User: The target is a nucleotidyltransferase domain-containing protein from Betaproteobacteria.

Target sequence: MSKIHPPVEVSSSEWKIIEEILMTIVPDQEVLAFGSRAKFLAKPYSDLDLALKGEIPLILNSLADLKDAFSNSDLTFKVDIVQWETISEDFREIISKNSVLIKKSL

Starting nanobody, numbered sequentially along the chain: QVQLVETGGGLVQAGGSLRLSCATSGFLRVYFNVGWYRQAPGKERELVASIVRYRNIEYADSVKGRFTISRDNAKNTISLEMNSLKPDDTAVYYCNIKNLFKPGDNNWGQGTQVTVSS

Structure prediction before any mutation:
Amino acid sequence: MSKIHPPVEVSSSEWKIIEEILMTIVPDQEVLAFGSRAKFLAKPYSDLDLALKGEIPLILNSLADLKDAFSNSDLTFKVDIVQWETISEDFREIISKNSVLIKKSL
Amino acid sequence: QVQLVETGGGLVQAGGSLRLSCATSGFLRVYFNVGWYRQAPGKERELVASIVRYRNIEYADSVKGRFTISRDNAKNTISLEMNSLKPDDTAVYYCNIKNLFKPGDNNWGQGTQVTVSS
Repeated sequence: MSKIHPPVEVSSSEWKIIEEILMTIVPDQEVLAFGSRAKFLAKPYSDLDLALKGEIPLILNSLADLKDAFSNSDLTFKVDIVQWETISEDFREIISKNSVLIKKSL
Repeated sequence: QVQLVETGGGLVQAGGSLRLSCATSGFLRVYFNVGWYRQAPGKERELVASIVRYRNIEYADSVKGRFTISRDNAKNTISLEMNSLKPDDTAVYYCNIKNLFKPGDNNWGQGTQVTVSS
């Protein structure tokens, strides 16, 4: 949990919710943030864009639970989630250039 | 708004067993924290058993080894198996569901009376 500044453009209270969801639902996944909130160029309603990385792609039930948890939280913006292993190489390259590691595996 | 209904309470002799059940009106999400609490007359409500952060089970010291909490998300049901009941277990038992990601989403049942005669 960030104590002073979140690693993406969200409030401290929003970051607490995001971190708790990620640690509870996908503790074994590495998580990168990309897009406007990772660049600190977000508008108030900008999506939070996350990429999940793991040695084995997240099983369908766990991904569904993660999306549901974000939708069923006090966050007021949408959280878009992609799996690193399922996106195109071109998209991985885009993310690699402008992303922030927000959660380590394990 | 999730509604919770407890059943299974009643009068039982010391050493006996009861199984409490809590039915939820909505889906029991895997990430909800769930618990059983109890309140005896003149005392504060206390935690009996909980399943938190998906799978961590905790019990009050006074019930360890005698009570077992479980959840069946497919049936939207939370259960408390109570064995080796003692008169000190006499209380109203409440089911609780919390969504930690949405603090206002904290729901309680109406309670079911458990009375253990000596």

Reply: Every structure and binding outcome here comes from a model's predictions, with nothing measured.

User: Round 1 makes Y31V, N99D and K102Y in the nanobody. What do the old residues touch, and what happens?

Reply: Y31, in CDR1, rests on target I25, D68 and A69 and hydrogen-bonds to D68 and N72. In CDR3, N99 bonds to the target's N72 backbone, and K102 lies against its S73 and D74. By the model, the variant is far less likely to bind, with no reliable pose. Valine lacks tyrosine's reach and hydroxyl, which may matter, but any of these substitutions could be responsible.

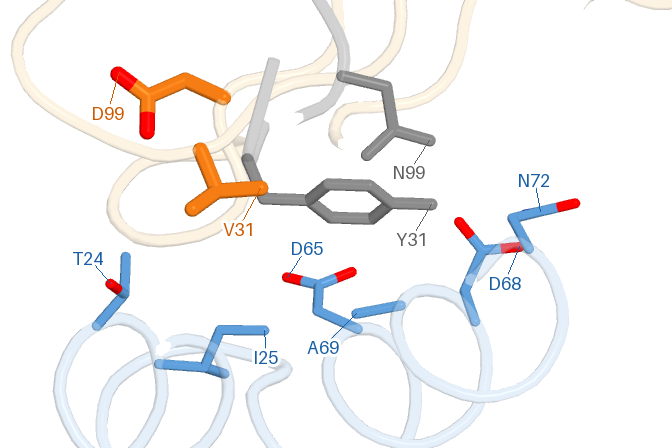
Y31V and N99D near target I25, D68 and N72, with old side chains gray, new ones orange and target residues blue. These views use one predicted model apiece and draw its polar contacts as dashes; the text follows the consensus of the predictions, so the two can differ.

User: Round 2 tries R29P, V30F, F101Y and K102R on the starting design.

Reply: In CDR1, R29 forms a salt bridge with target D68, and V30 touches target D65. F101, beside K102, sits against the target's E20, I21, T24, A69 and S73 and bonds to D74, backbone to backbone. Predicted binding becomes much less likely, and the placement is uncertain. Proline cannot supply the salt bridge, one plausible cost.

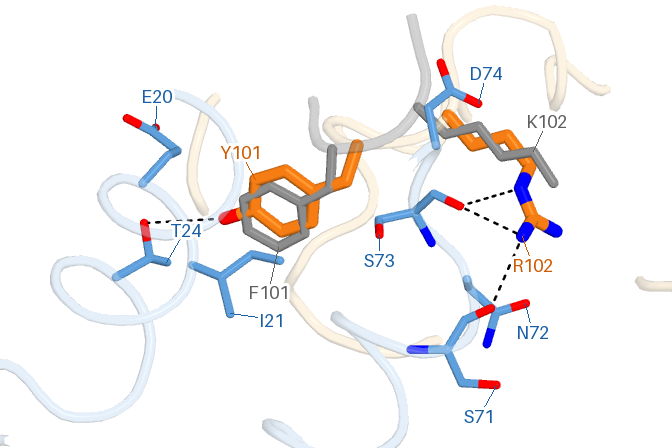
F101Y and K102R near target E20, I21, S73 and D74.

User: What about N33D, Y54G, P103V and D105Q in round 3?

Reply: P103, in CDR3, grazes target D74; the others have no lasting contact. This design is more likely to bind, by the model, and becomes the template, the design that further substitutions build on. V103 makes a backbone hydrogen bond to target D74 and Q105 bonds to target N72, while F101 loses target T24. Unlike proline, valine has a backbone NH to donate, which may contribute.

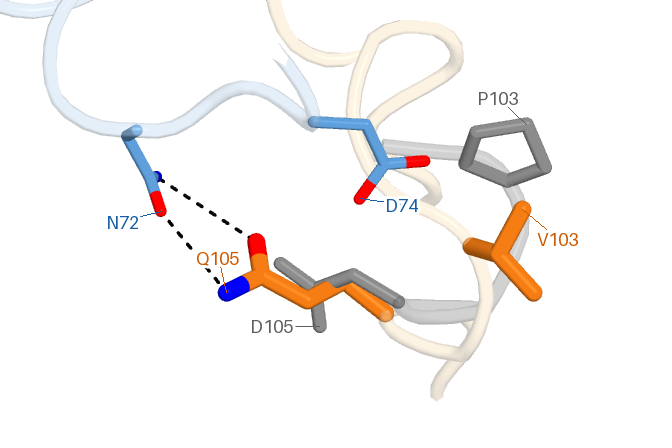
P103V and D105Q beside target N72 and D74.

User: Round 4 makes N56K and I57T and reverses the change at 105 with Q105D.

Reply: N56 and I57, in CDR2, have no stable contact, while Q105 has its bond to target N72. The model rates the result more likely to bind, so it is the new template. K56 and T57 still make no steady contact, and D105 only brushes N72. The contacts don't explain the gain, but the glutamine's bond appears dispensable.

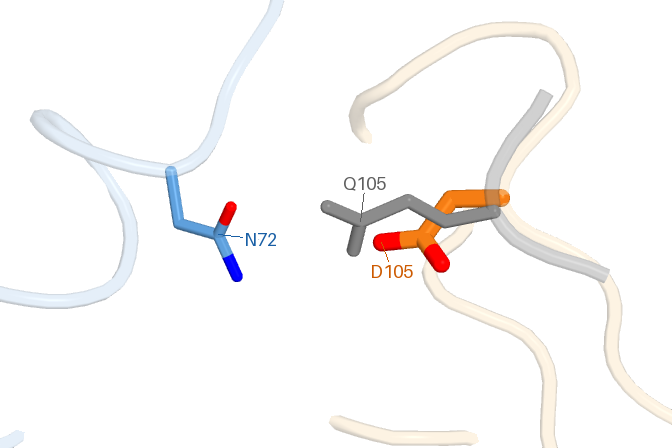
Q105D beside target N72.

User: Round 5 brings Y31R, N99L, V103R and D105E.

Reply: Y31, N99 and, faintly, D105 meet target N72, with Y31 also covering I25, D68 and A69; V103 bonds to target D74. The modelled chance of binding falls sharply, and no dependable pose emerges. Arginine may suit the nonpolar I25 and A69 poorly, and leucine's side chain cannot hydrogen-bond.

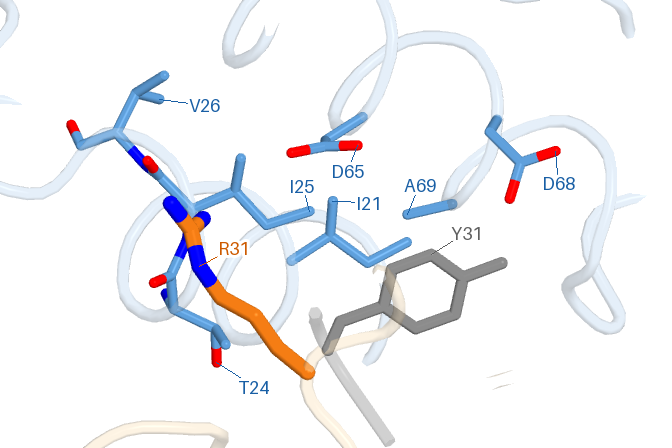
Y31R, laid onto the template's pose, near target I25, D68 and A69.

User: And R29L, V30I and D105E in round 6?

Reply: R29 pairs with target D68, V30 lies on target D65, and D105 skims target N72. Binding is far less likely, by the model, which cannot place the nanobody with confidence. Losing a positive charge beside these aspartates is a reasonable suspect, though it is not tested alone.

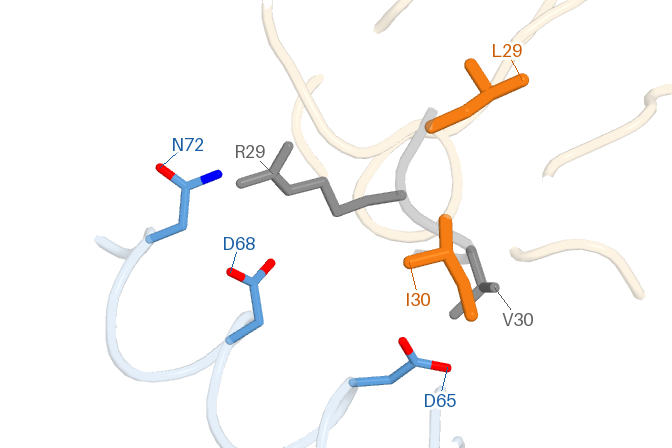
R29L and V30I, overlaid on the template's pose, near target D65 and D68.

User: Round 7 combines V30A, Y31G, G54K and N99L.

Reply: V30, Y31 and N99 span the target's helix from D65 to N72, while G54, in CDR2, just reaches target T24. This variant comes out much less likely to bind, without a trustworthy pose. Alanine and glycine remove considerable packing surface, and glycine may also loosen CDR1.

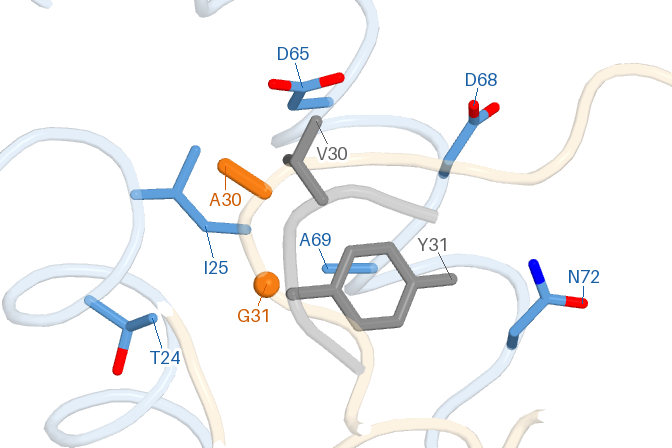
V30A and Y31G near target I25, D65, D68 and N72.

User: How do Y31T, G54Q and F101I fare in round 8?

Reply: The rings of Y31 and F101 both contact target A69, with Y31 reaching I25 and F101 reaching E20 and I21. G54 is at the fringe, by target T24. The prediction makes binding far less likely and gives no settled pose. Short, branched side chains probably cannot fill the space these rings occupy between the target's helices.

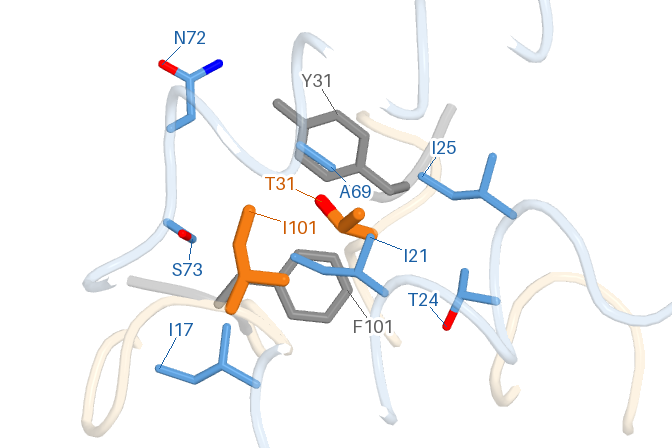
Y31T and F101I near target I21, I25 and A69.

User: Round 9 is R29F, V30P and F101Y.

Reply: R29 and V30 hold target D68 and D65, and F101 covers the patch around target I21. By the model, the likelihood of binding drops steeply, leaving the pose unresolved. Phenylalanine offers D68 no countercharge, but the other substitutions cloud that inference.

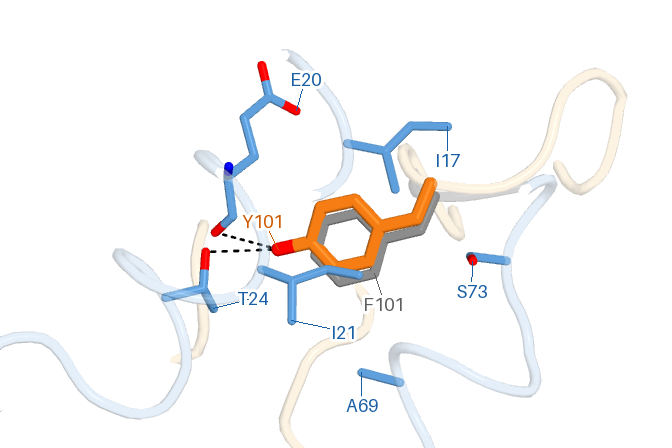
F101Y near target E20, I21, A69 and S73.

User: Round 10 uses V30P, F32L, K102R and V103P.

Reply: V30 touches target D65, and F32, also in CDR1, grazes target N72. K102 lies along target S73 and D74, with V103 bonded to D74. The model finds this design less likely to bind, so the template stays. P30 still touches D65, and R102 packs along target N72 to D74 and bonds to the backbone of S71, N72 and S73. However, L32 has no steady contact, P103 only brushes D74, and Y31 loses its bond to N72. Those losses may outweigh arginine's gains.

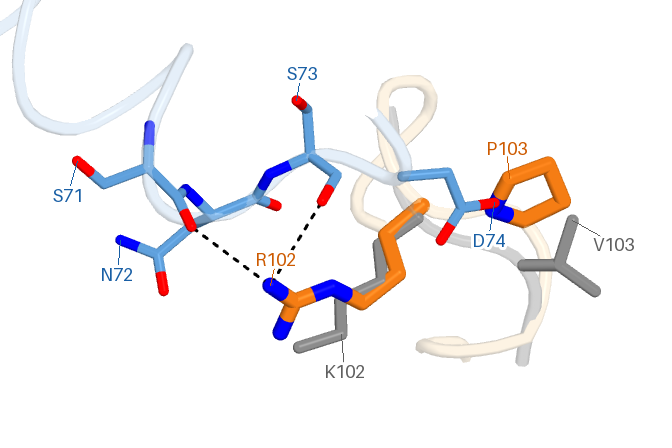
K102R and V103P beside target S71, N72, S73 and D74.

User: What do Y31M, F101D and V103N do in round 11?

Reply: Y31 and F101 pack around target I21, I25 and A69, and V103 bonds to target D74. The variant is predicted to be far less likely to bind, with no credible pose. Methionine lacks the hydroxyl, and aspartate would put a negative charge by the target's nonpolar I21 and acidic E20; either could hurt.

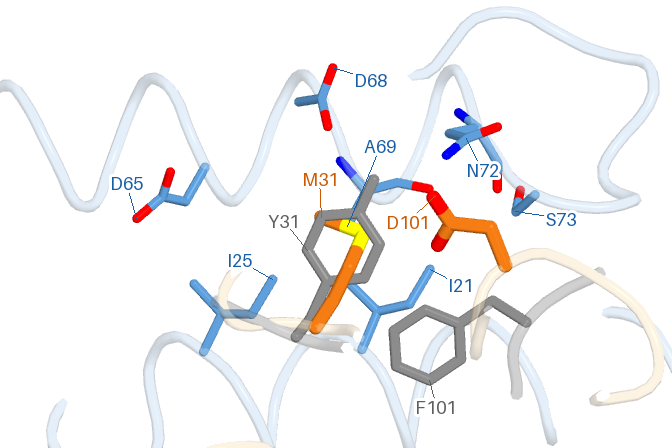
Y31M and F101D, set on the template's pose, near target I21, I25 and A69.

User: Round 12 tries G54R, F101Y and V103P.

Reply: G54 lightly meets target T24, while F101, packed near target I21, joins V103 in backbone bonding to target D74. Binding looks much less likely to the model, and the placement is unreliable. Proline may again cost the bond at 103, though round 10 keeps a pose with it, so it is probably not the whole explanation.

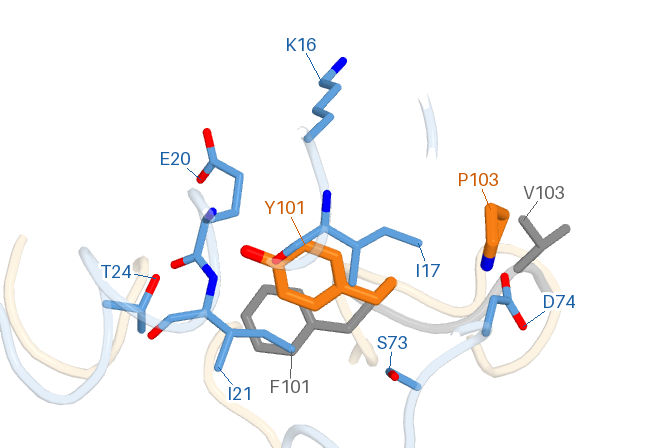
F101Y and V103P, superimposed on the template's pose, near target E20, I21 and D74.

User: In round 13, the substitutions are Y31P, K102R and V103I.

Reply: Y31 packs and hydrogen-bonds around target D68 and N72; K102 and V103 meet the target's loop at D74. A large decline in the predicted likelihood of binding follows, with no clear pose. The CDR3 changes are conservative, so suspicion falls on proline, which removes the aromatic ring and constrains CDR1.

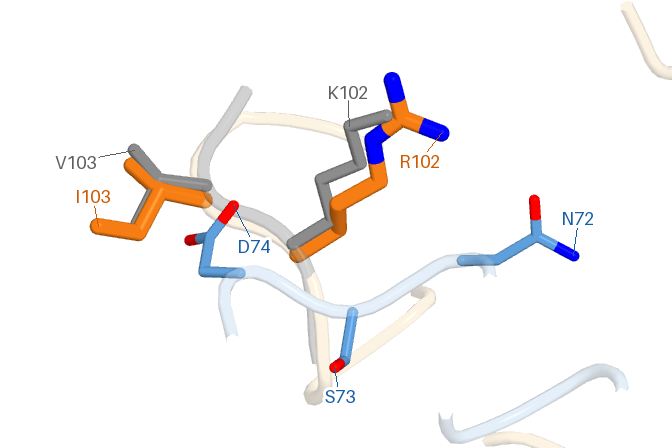
K102R and V103I beside target N72, S73 and D74.

User: Round 14 puts F101Y, K102R and V103P together.

Reply: This CDR3 stretch runs from the patch around target I21 along target S73 and D74. By the model, it makes the nanobody far less likely to bind, and no convincing pose appears. R102 and P103 allow a pose in round 10, so the combination may upset the loop's shape, but there are no contacts to confirm it.

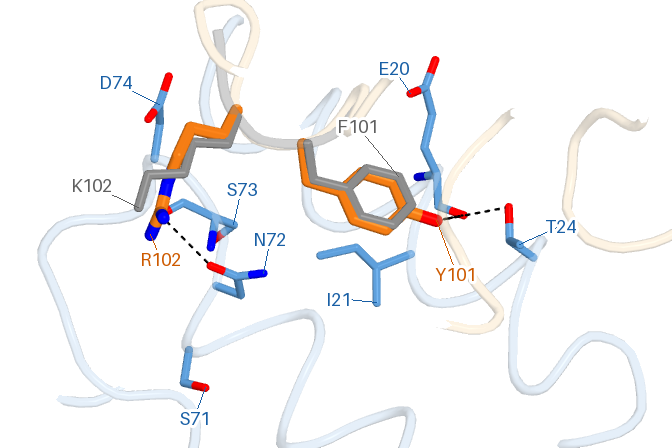
F101Y and K102R near target I21, N72, S73 and D74.

User: Round 15 makes R53P, L100P and F101Y.

Reply: R53, in CDR2, forms a salt bridge with target E20 in the starting design but now only grazes T24. L100 has no steady contact, and F101 packs on target E20, I21, A69 and S73. The model judges this design more likely to bind, and it becomes the template. Y101 keeps that packing and the backbone bond to D74, P53 grazes T24, and P100 makes no stable contact. The prolines might stiffen the loops, but the contacts don't explain the gain. Tyrosine can evidently fit at 101, so its earlier results probably depend on the accompanying substitutions.

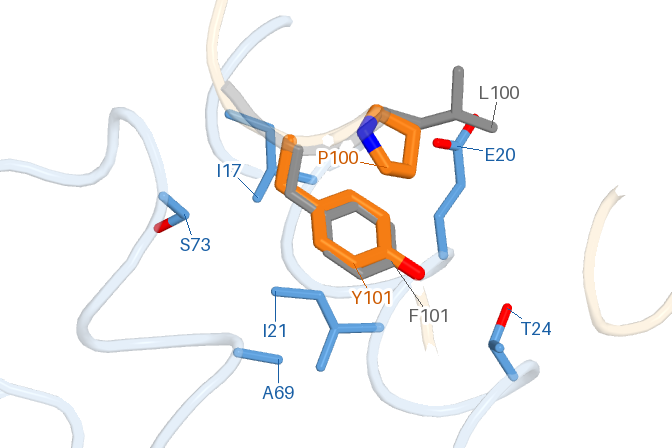
L100P and F101Y near target E20, I21, A69 and S73.

User: Round 16 tries Y31I, F32R, P53T and Y101I.

Reply: Y31 and Y101 pack around target I21, I25 and A69, while F32 and P53 skim target N72 and T24, respectively. The variant is much less likely to bind, by the model, and lacks a reliable pose. As in round 8, losing both rings is the probable cause.

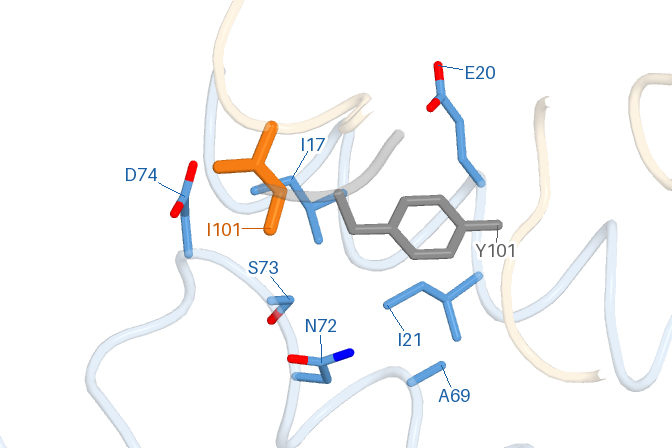
Y101I, placed on the template's pose, near target I21, A69 and S73.

User: Which design is best overall?

Reply: The round 15 template, which the model considers far more likely to bind than the start, with a confidently predicted interface. It carries N33D, R53P, Y54G, N56K, I57T, L100P, F101Y and P103V.

Its sequence is: QVQLVETGGGLVQAGGSLRLSCATSGFLRVYFDVGWYRQAPGKERELVASIVPGRKTEYADSVKGRFTISRDNAKNTISLEMNSLKPDDTAVYYCNIKNPYKVGDNNWGQGTQVTVSS

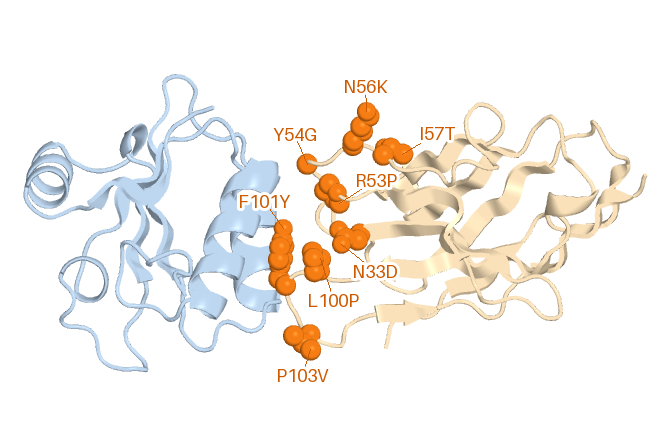
The final complex, with the target pale blue, the nanobody pale orange and side chains that differ from the start as orange spheres.

User: What does this target want from a binder?

Reply: The predictions favor aromatic rings against the target's helices: tyrosine at nanobody position 31, packing on I25 and A69 and bonding to D68 and N72, and phenylalanine or tyrosine at 101, by I21 and A69. Around these, they favor arginine at 29 for target D68, a compact residue such as valine at 30 against D65, and asparagine at 99 for the N72 backbone. Along target D74, they favor lysine at 102 and backbone hydrogen bonds from 101 and 103, with valine preferred to proline at 103.

Avoid replacing Y31, removing the ring at 101 or the charge at 29, and assuming that extra hydrogen bonds mean stronger predicted binding. Since every round changes several residues, each preference remains an inference.